Scientist: The target is a bacterial PaaI family thioesterase: MQPDGYPALIGPFWYRRDPDGKGFRYAFPAEARHLNMGGVVHGGMLMSFADDVLGMTVWEAAGRKPCTTVQLSTQFVSPVKPGEFVEGRAEVLRTTRSIVFVRGLVTVGERTIVHADGIWKILGA

The starting antibody Fv, numbered sequentially along each chain, is: VH: EVQLVQSGAEVKKPGESLKISCKGSGYSFTSYVIGWVRQMPGKGLEWMGIISPSSSDTRYSPSFQGQVTISADKSISTAYLQWSSLKASDTAMYYCARSNSTSIYSPNFDYWGQGTLVTVSS VL: QSVLTQPPSVSGAPGQRVTISCTGSSSKTGGGINVHWYQQLPGTAPKLLIYGSEFRASGVPDRFSGSKSGTSASLAITGLQSEDEADYYCQSFDWFTSPVVFGGGTKLTVL

A model of the two together, with the target as the first chain:
Amino acid sequence: MQPDGYPALIGPFWYRRDPDGKGFRYAFPAEARHLNMGGVVHGGMLMSFADDVLGMTVWEAAGRKPCTTVQLSTQFVSPVKPGEFVEGRAEVLRTTRSIVFVRGLVTVGERTIVHADGIWKILGA
Amino acid sequence: EVQLVQSGAEVKKPGESLKISCKGSGYSFTSYVIGWVRQMPGKGLEWMGIISPSSSDTRYSPSFQGQVTISADKSISTAYLQWSSLKASDTAMYYCARSNSTSIYSPNFDYWGQGTLVTVSS
Amino acid sequence: QSVLTQPPSVSGAPGQRVTISCTGSSSKTGGGINVHWYQQLPGTAPKLLIYGSEFRASGVPDRFSGSKSGTSASLAITGLQSEDEADYYCQSFDWFTSPVVFGGGTKLTVL
């Protein structure tokens, strides 16, 4: 991943392998630069995070082949307050030759922030 | 008004059990996580563990894993810290604190109990 | 990043500016540092001053501020007053091993 461009503008996003070794989790701490005028994390920031979470999950599942977002749908379930630690995870639902179906969840602890689903294309397939 | 009220000071002998409490009021108890912090005489703050009262999900500092039990009774808005066999080295001030987030990671403890002094004399 | 390093003490004259540093080790998470700051006056429980490295807790005067760069964070106190004499703790976490880590504390002396 490039350390500059859009990920550098909104990140850095935090990454780790799950303790059970079965996947990855992603996170960011909510900072002032992420907030909307109402003092909560901007919906666009949450969408950008969700796109990365789902996209990185697809990328790993596709053998690290280049992939691109075809569709991303999000439901903004509850807000994120300043300083909260926001986590994201995703799971692949199905991989075809060139298309990956994926869903994801963005949370603060037990509180659901975003429910997301999407479709990614594996480039060159 | 958000308050965390801890049980009173304890004077104990080595080998005795102890359970101290932290009662939350003025807020929805199950919506916030509770942490326990030890402060030995003249020393800094040491995180012991954290609990989500709604799920009973509990995490311990590696230094305290197996040494204490953290629990909560959400019906009475109370968190507990418990030893099965105290040692003289357990002599310290013990604080409970509430995070203003539902995540156990990076909790910002915005309200603290008054502390419970535990003295374990040999 | 299981250890947070603070200077053991800092001092300043009334009206001056002091800073207290909080430095973590390298991170396996790919991120920087995110800290909270607490003030502990003698004989009292800690009080939250700054959270999320930069946000001031309710009721905290604006002469207290926080910032971060890389794996280091800083608490700044301007217009130093005698009642600021206290111990100051930073708090962060290690996402893998410990959701809470406190620094060793810094004793601020007002001269």

Colleague: All structures and binding effects here are predictions, not measurements.

Scientist: Would the antibody bind better or worse after VH Ser103Ile/VL Trp95Ile?

Colleague: Far worse, by prediction. VH Ser103 rests against target Val108, while VL Trp95, in CDR-L3, covers a broad patch of target strands, including Trp14, Tyr15, Arg16 and Phe85. The variant has no reliable modelled pose. Isoleucine probably cannot replace that wide ring, though either mutation could be responsible.

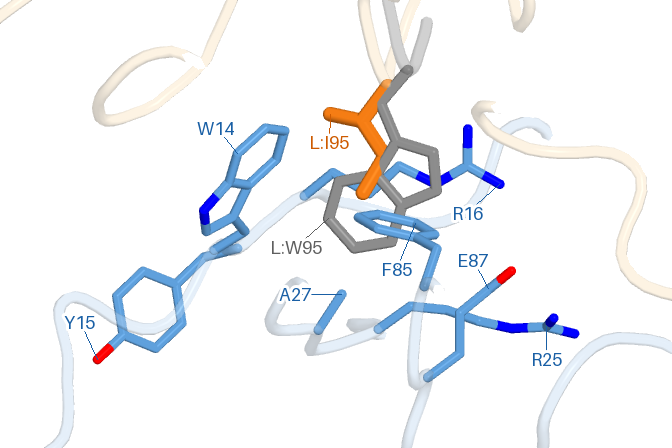
VL Trp95Ile overlaid on the earlier pose, with the old side chain gray, the new one orange and target residues, including Trp14, Arg16 and Phe85, blue. Only one of the repeated predictions is pictured each time, with dashes for its possible hydrogen bonds; the text counts only contacts that most of the models share.

Scientist: Is VH Ser101Arg/VL Phe55Ser tolerated without loss of affinity?

Colleague: No, predicted affinity drops sharply. VH Ser101 hydrogen-bonds to target Glu84, and VL Phe55, in CDR-L2, nestles among target Glu31, Ala32, Leu35, Pro82 and Gly83. The new contacts are uncertain, but a small polar serine would likely leave that patch uncovered.

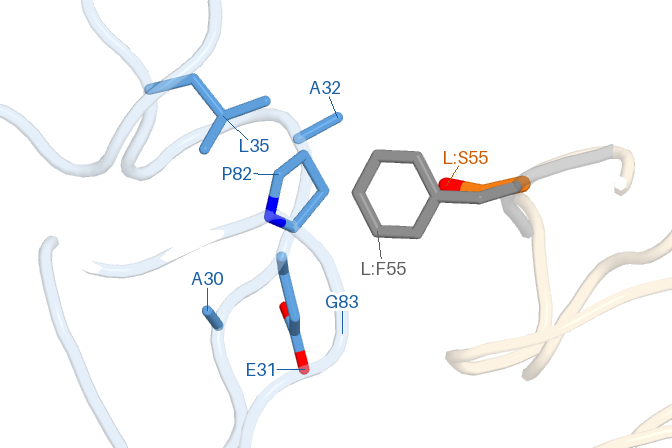
VL Phe55Ser overlaid on the earlier pose, beside target Ala32, Leu35 and Pro82.

Scientist: Would VH Ser103Ile/VL Thr29Ile bind better or worse than the working design?

Colleague: Much worse, in the prediction. VL Thr29, in CDR-L1, lies against target Trp14 and shares a backbone hydrogen bond with target Tyr15. No dependable complex emerges. Both variants carrying VH Ile103 fare badly, which suggests crowding near target Val108 without proving it.

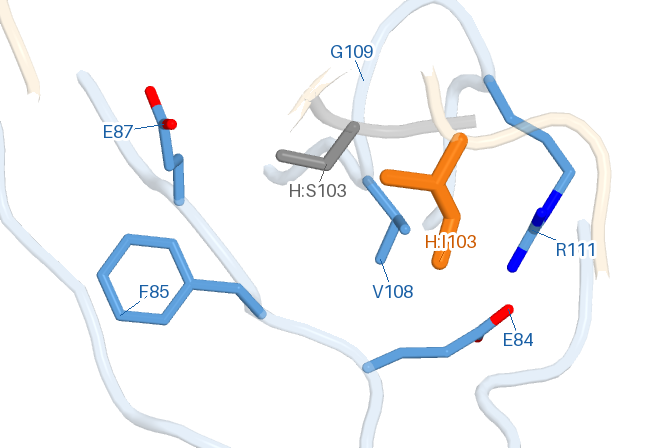
VH Ser103Ile near target Val108, Gly109 and Arg111.

Scientist: True or false: VH Ser101Lys/VL Trp95Val makes a weaker binder.

Colleague: True, it is predicted to be far weaker. Lysine could in principle pair with target Glu84, but no trustworthy pose supports that. Valine probably gives up much of the tryptophan's packing.

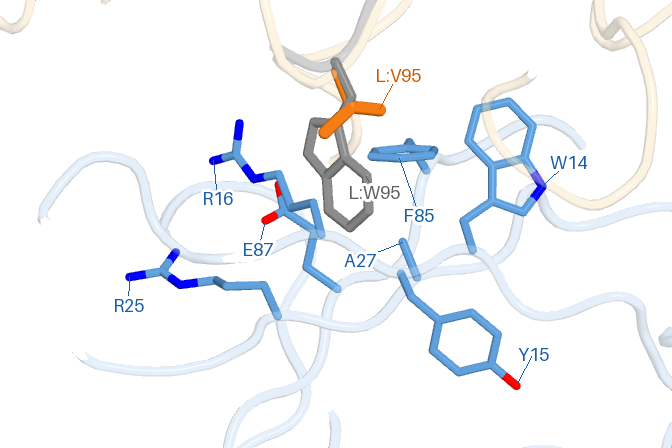
VL Trp95Val overlaid on the earlier pose, beside target Trp14, Arg16 and Phe85.

Scientist: Say what VH Thr102Ser/VL Phe55Pro does to the interaction.

Colleague: It greatly loosens the modelled interaction, leaving the pose unresolved. VH Thr102 hydrogen-bonds to target Arg111 and the backbone of target Val108. Serine keeps the hydroxyl, so I suspect the proline more, since it removes an aromatic ring and constrains the backbone.

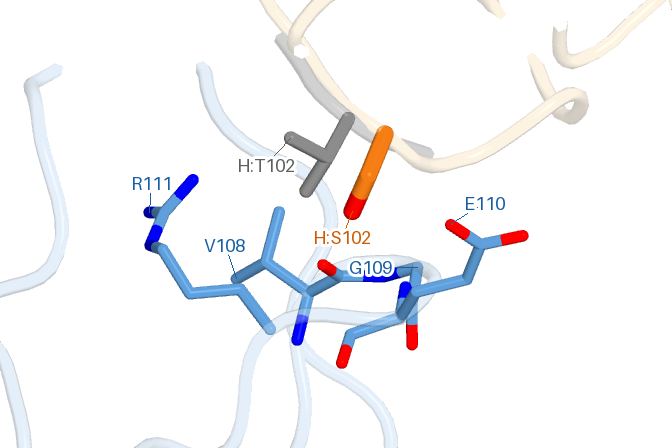
VH Thr102Ser overlaid on the earlier pose, beside target Val108 and Arg111.

Scientist: Would binding be better or worse after VH Asn100Glu/VL Phe55Lys?

Colleague: Far worse, as computed. VH Asn100 makes a backbone hydrogen bond to target Lys81, and the variant's pose is too uncertain to say whether it survives. Lysine at VL 55 may be a poor partner for the target's nonpolar Leu35 and Pro82.

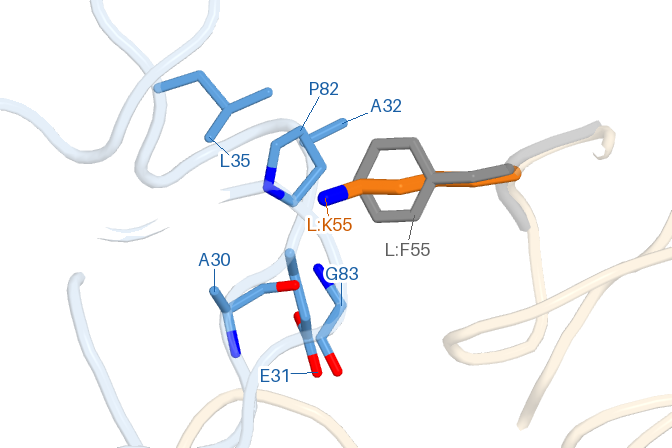
VL Phe55Lys overlaid on the earlier pose, beside target Glu31, Leu35 and Pro82.

Scientist: Is VL Tyr51Arg/Phe55Tyr tolerated?

Colleague: No, much of the predicted affinity is lost. VL Tyr51, a framework residue, joins VL Phe55 against target Pro82. Adding a charge and a hydroxyl may disturb that shared packing, but there is no credible pose to check.

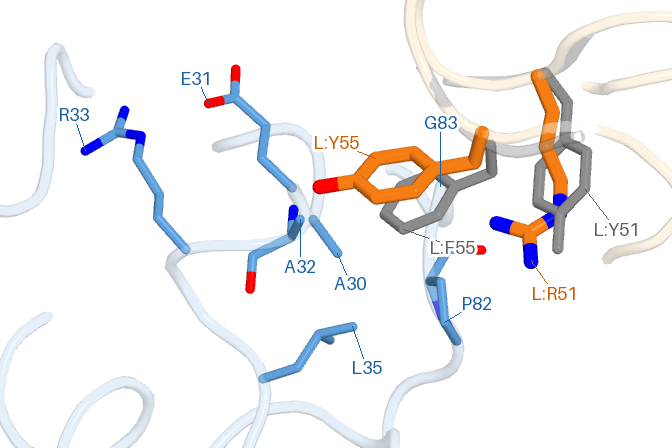
VL Tyr51Arg/Phe55Tyr overlaid on the earlier pose, beside target Leu35, Pro82 and Gly83.

Scientist: Would VH Ser101Gly/VL Tyr51Arg bind better or worse than the working design?

Colleague: It is expected to bind far worse, and its placement is unclear. Glycine removes the hydroxyl available to target Glu84 and may loosen CDR-H3. Arginine again replaces the ring against target Pro82, making it a recurring suspect.

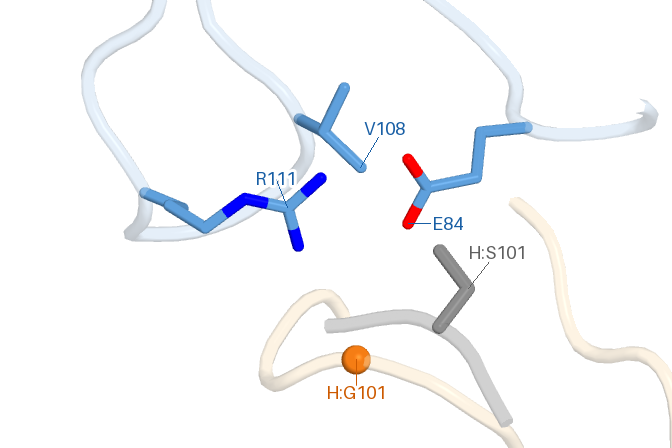
VH Ser101Gly overlaid on the earlier pose, beside target Glu84, Val108 and Arg111.

Scientist: True or false: VH Ser54Gly/VL Trp95Phe weakens binding.

Colleague: True, predicted binding weakens. VH Gly54, in CDR-H2, loses the serine's hydrogen bond to target Glu110. VL Phe95 keeps the core packing but loses target Arg25, Tyr26 and Glu87, plus the backbone bond to target Arg16. Elsewhere, VH Ser101 and Thr102 each lose a hydrogen bond while VH Tyr105 gains one. The starting sequence remains the working design.

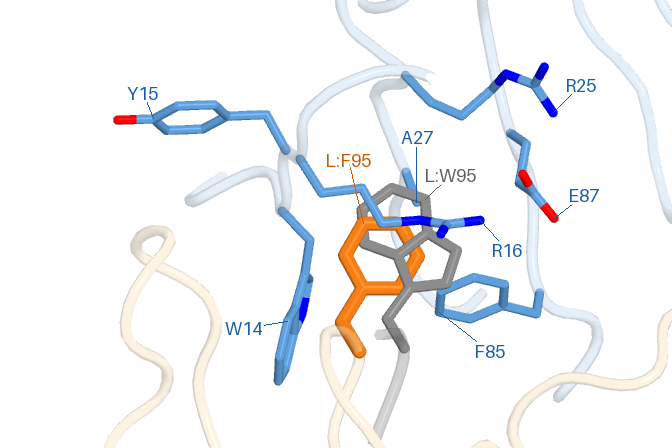
VL Trp95Phe among target Trp14, Tyr15, Arg16 and Phe85.

Scientist: What does VL Trp95Leu/Phe96Glu do to the interaction?

Colleague: It loosens it severely in the prediction. Both original rings lie against target Arg16. Glutamate might attract that arginine, but no convincing pose results, and losing two neighbouring aromatics probably costs too much packing.

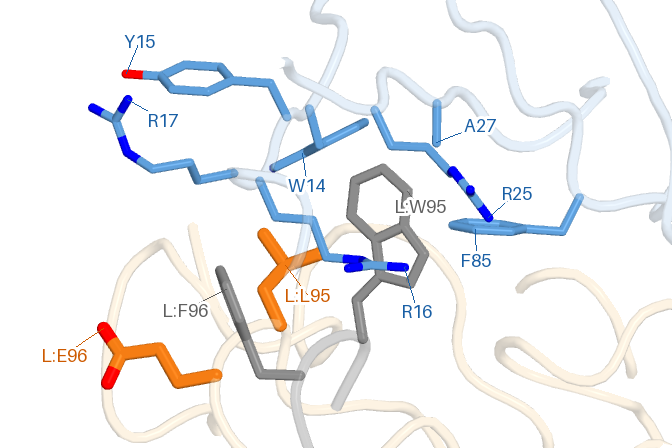
VL Trp95Leu/Phe96Glu near target Trp14, Arg16 and Arg17.

Scientist: Would the antibody bind better or worse after VH Ser52Tyr/VL Thr29Met?

Colleague: Much worse, by prediction, with no settled pose. VH Ser52 is one of three CDR-H2 serines hydrogen-bonded to target Glu110, and tyrosine may be too bulky for that cluster. Methionine could also disrupt the fit against target Trp14.

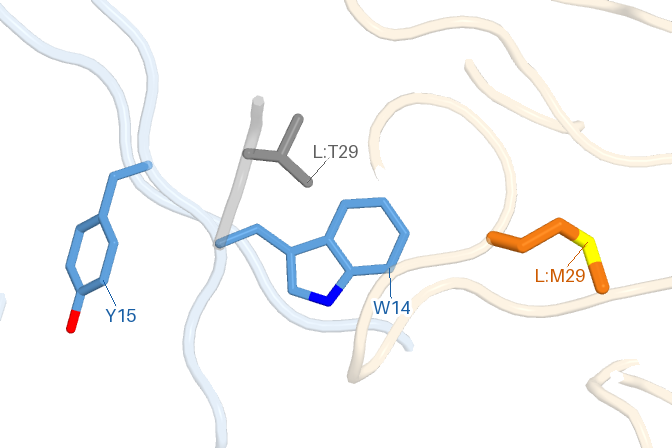
VL Thr29Met overlaid on the earlier pose, beside target Trp14 and Tyr15.

Scientist: Is VH Val33Thr/Tyr105Glu tolerated without loss of affinity?

Colleague: Yes, and predicted affinity even improves. VH Glu105, in CDR-H3, keeps the tyrosine's contact with target Phe85 and adds a salt bridge to target Arg16. VH Thr102 gains contacts with target Glu110, while VH Asn100 and Ser101 release target Lys81 and Glu84. VH 33 has no steady target contact before or after, so the salt bridge is the likelier cause, though it is not isolated. Both mutations enter the working design.

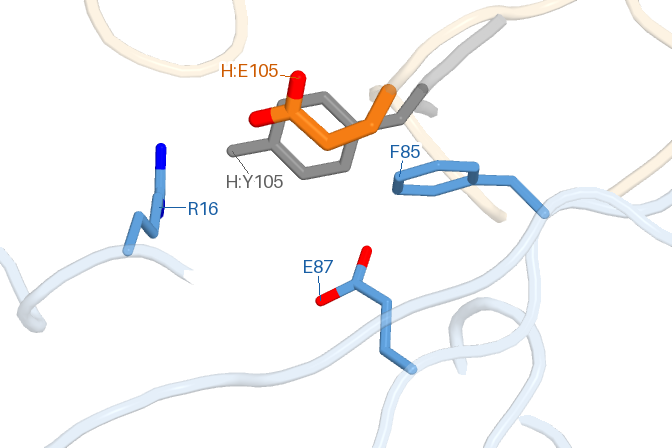
VH Tyr105Glu with target Arg16, Phe85 and Glu87.

Scientist: Would VH Ser52Tyr/VL Trp95Phe bind better or worse than this working design?

Colleague: Far worse, as modelled, and its contacts cannot be assigned. Tyrosine again replaces a small hydrogen-bond donor beside target Glu110, which fits the crowding idea. The smaller ring at VL 95 may also contribute.

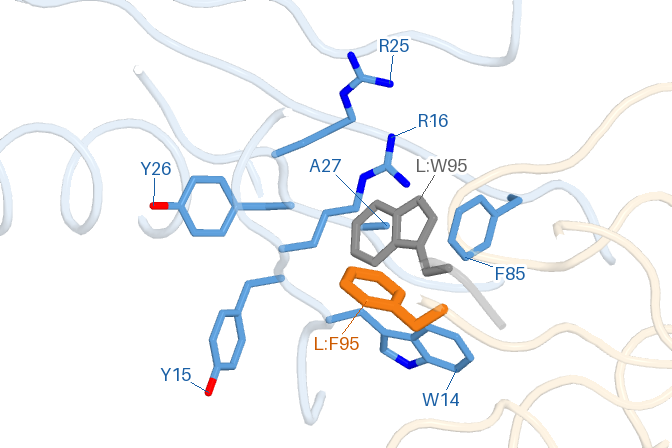
VL Trp95Phe overlaid on the earlier pose, beside target Trp14, Arg16 and Tyr26.

Scientist: True or false: VL Tyr51Arg/Phe55Tyr weakens binding in this background.

Colleague: True, the predicted loss is again large, with no reliable pose. VL Tyr51 now rests on target Gly83, which VL Phe55 also touches. The VH mutations apparently do not compensate for disturbing this patch.

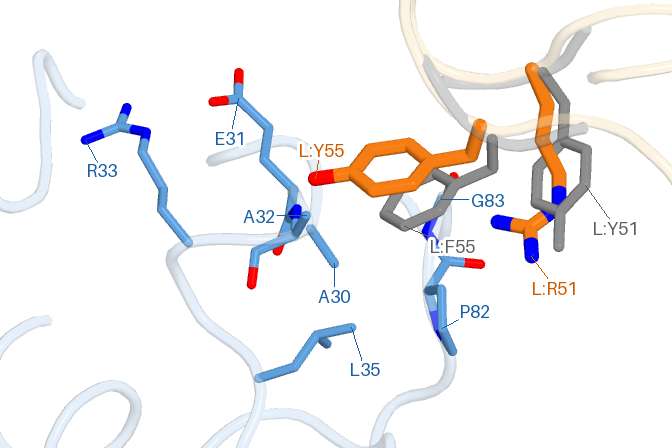
VL Tyr51Arg/Phe55Tyr overlaid on the earlier pose, beside target Ala32, Pro82 and Gly83.

Scientist: Say what VH Ser106Asn/VL Trp95Phe does to the interaction.

Colleague: It tightens the predicted interaction. VH Asn106 contacts target Phe85, as the serine does. VL Phe95 loses target Tyr26 but keeps the other packing and, this time, the backbone bond to target Arg16. VL Asn34 gains a hydrogen bond to target Glu31, although VH Arg59 approaches the like-charged target Arg16. Phenylalanine thus seems sufficient in some settings, but neither mutation earns sole credit. Both are carried forward.

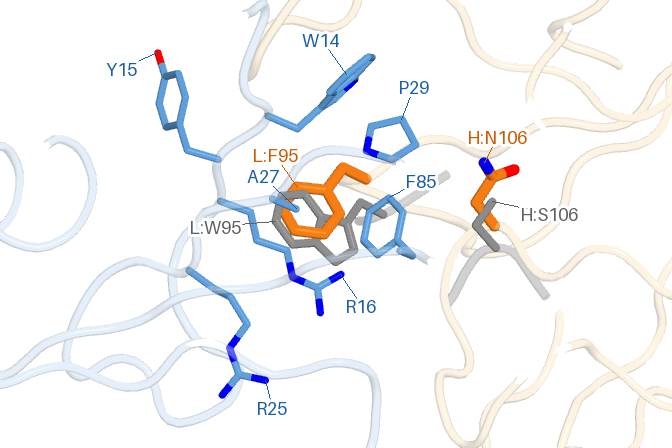
VH Ser106Asn/VL Trp95Phe with target Trp14, Arg16 and Phe85.

Scientist: Would binding be better or worse after VL Glu54Ser/Phe96Ser?

Colleague: Better, by prediction. VL Glu54 touches target Ala32 and hydrogen-bonds to its backbone, but sits near the negatively charged target Glu31. Serine largely gives up those contacts and removes the repulsion, plausibly a net gain. VL 96 only grazes target Tyr15 before and after. Both mutations join the working design.

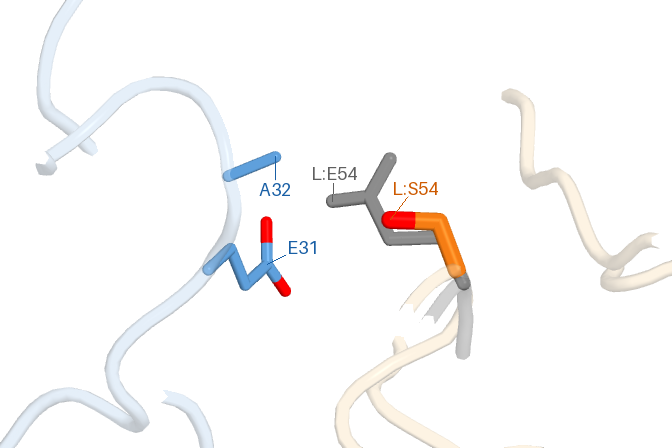
VL Glu54Ser beside target Glu31 and Ala32.

Scientist: Is VL Ile33Leu/Phe93Leu tolerated?

Colleague: No, computed affinity falls steeply. VL Leu93 still meets target Trp14 and Phe85, and VL Leu33 loses only a glancing contact with that tryptophan. The contacts do not explain so large a drop, though aromatic packing at VL 93 may matter.

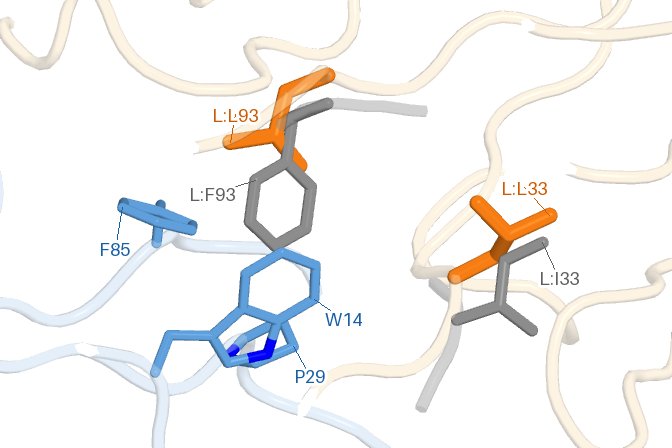
VL Ile33Leu/Phe93Leu near target Trp14, Pro29 and Phe85.

Scientist: Which design is best overall?

Colleague: The one with VH Val33Thr/Tyr105Glu/Ser106Asn and VL Glu54Ser/Trp95Phe/Phe96Ser. It has a confidently modelled interface and is predicted to bind far better than the start: VH: EVQLVQSGAEVKKPGESLKISCKGSGYSFTSYTIGWVRQMPGKGLEWMGIISPSSSDTRYSPSFQGQVTISADKSISTAYLQWSSLKASDTAMYYCARSNSTSIENPNFDYWGQGTLVTVSS VL: QSVLTQPPSVSGAPGQRVTISCTGSSSKTGGGINVHWYQQLPGTAPKLLIYGSSFRASGVPDRFSGSKSGTSASLAITGLQSEDEADYYCQSFDFSTSPVVFGGGTKLTVL

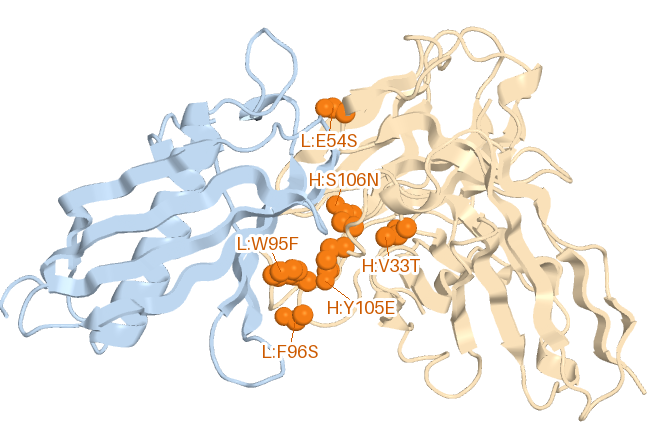
The final complex, with the target pale blue, the binder pale orange and the mutated side chains as orange spheres.

Scientist: What does this target want from a binder?

Colleague: The predictions favor aromatic rings on two patches: VL Phe93 and Phe95 against target Trp14 and Phe85, and VL Tyr51 and Phe55 around target Pro82. They also favor small hydrogen-bond donors at VH 52, 54 and 55 for target Glu110, an acid at VH 105 for target Arg16, and a small neutral residue at VL 54 near target Glu31, which already pairs with VL Lys68.

They argue against aliphatic replacements at VL 93 or 95, replacing VL Phe55, arginine at VL 51, and added bulk at VH 52, 101 or 103. Because every step pairs two mutations, each single-position preference remains an inference.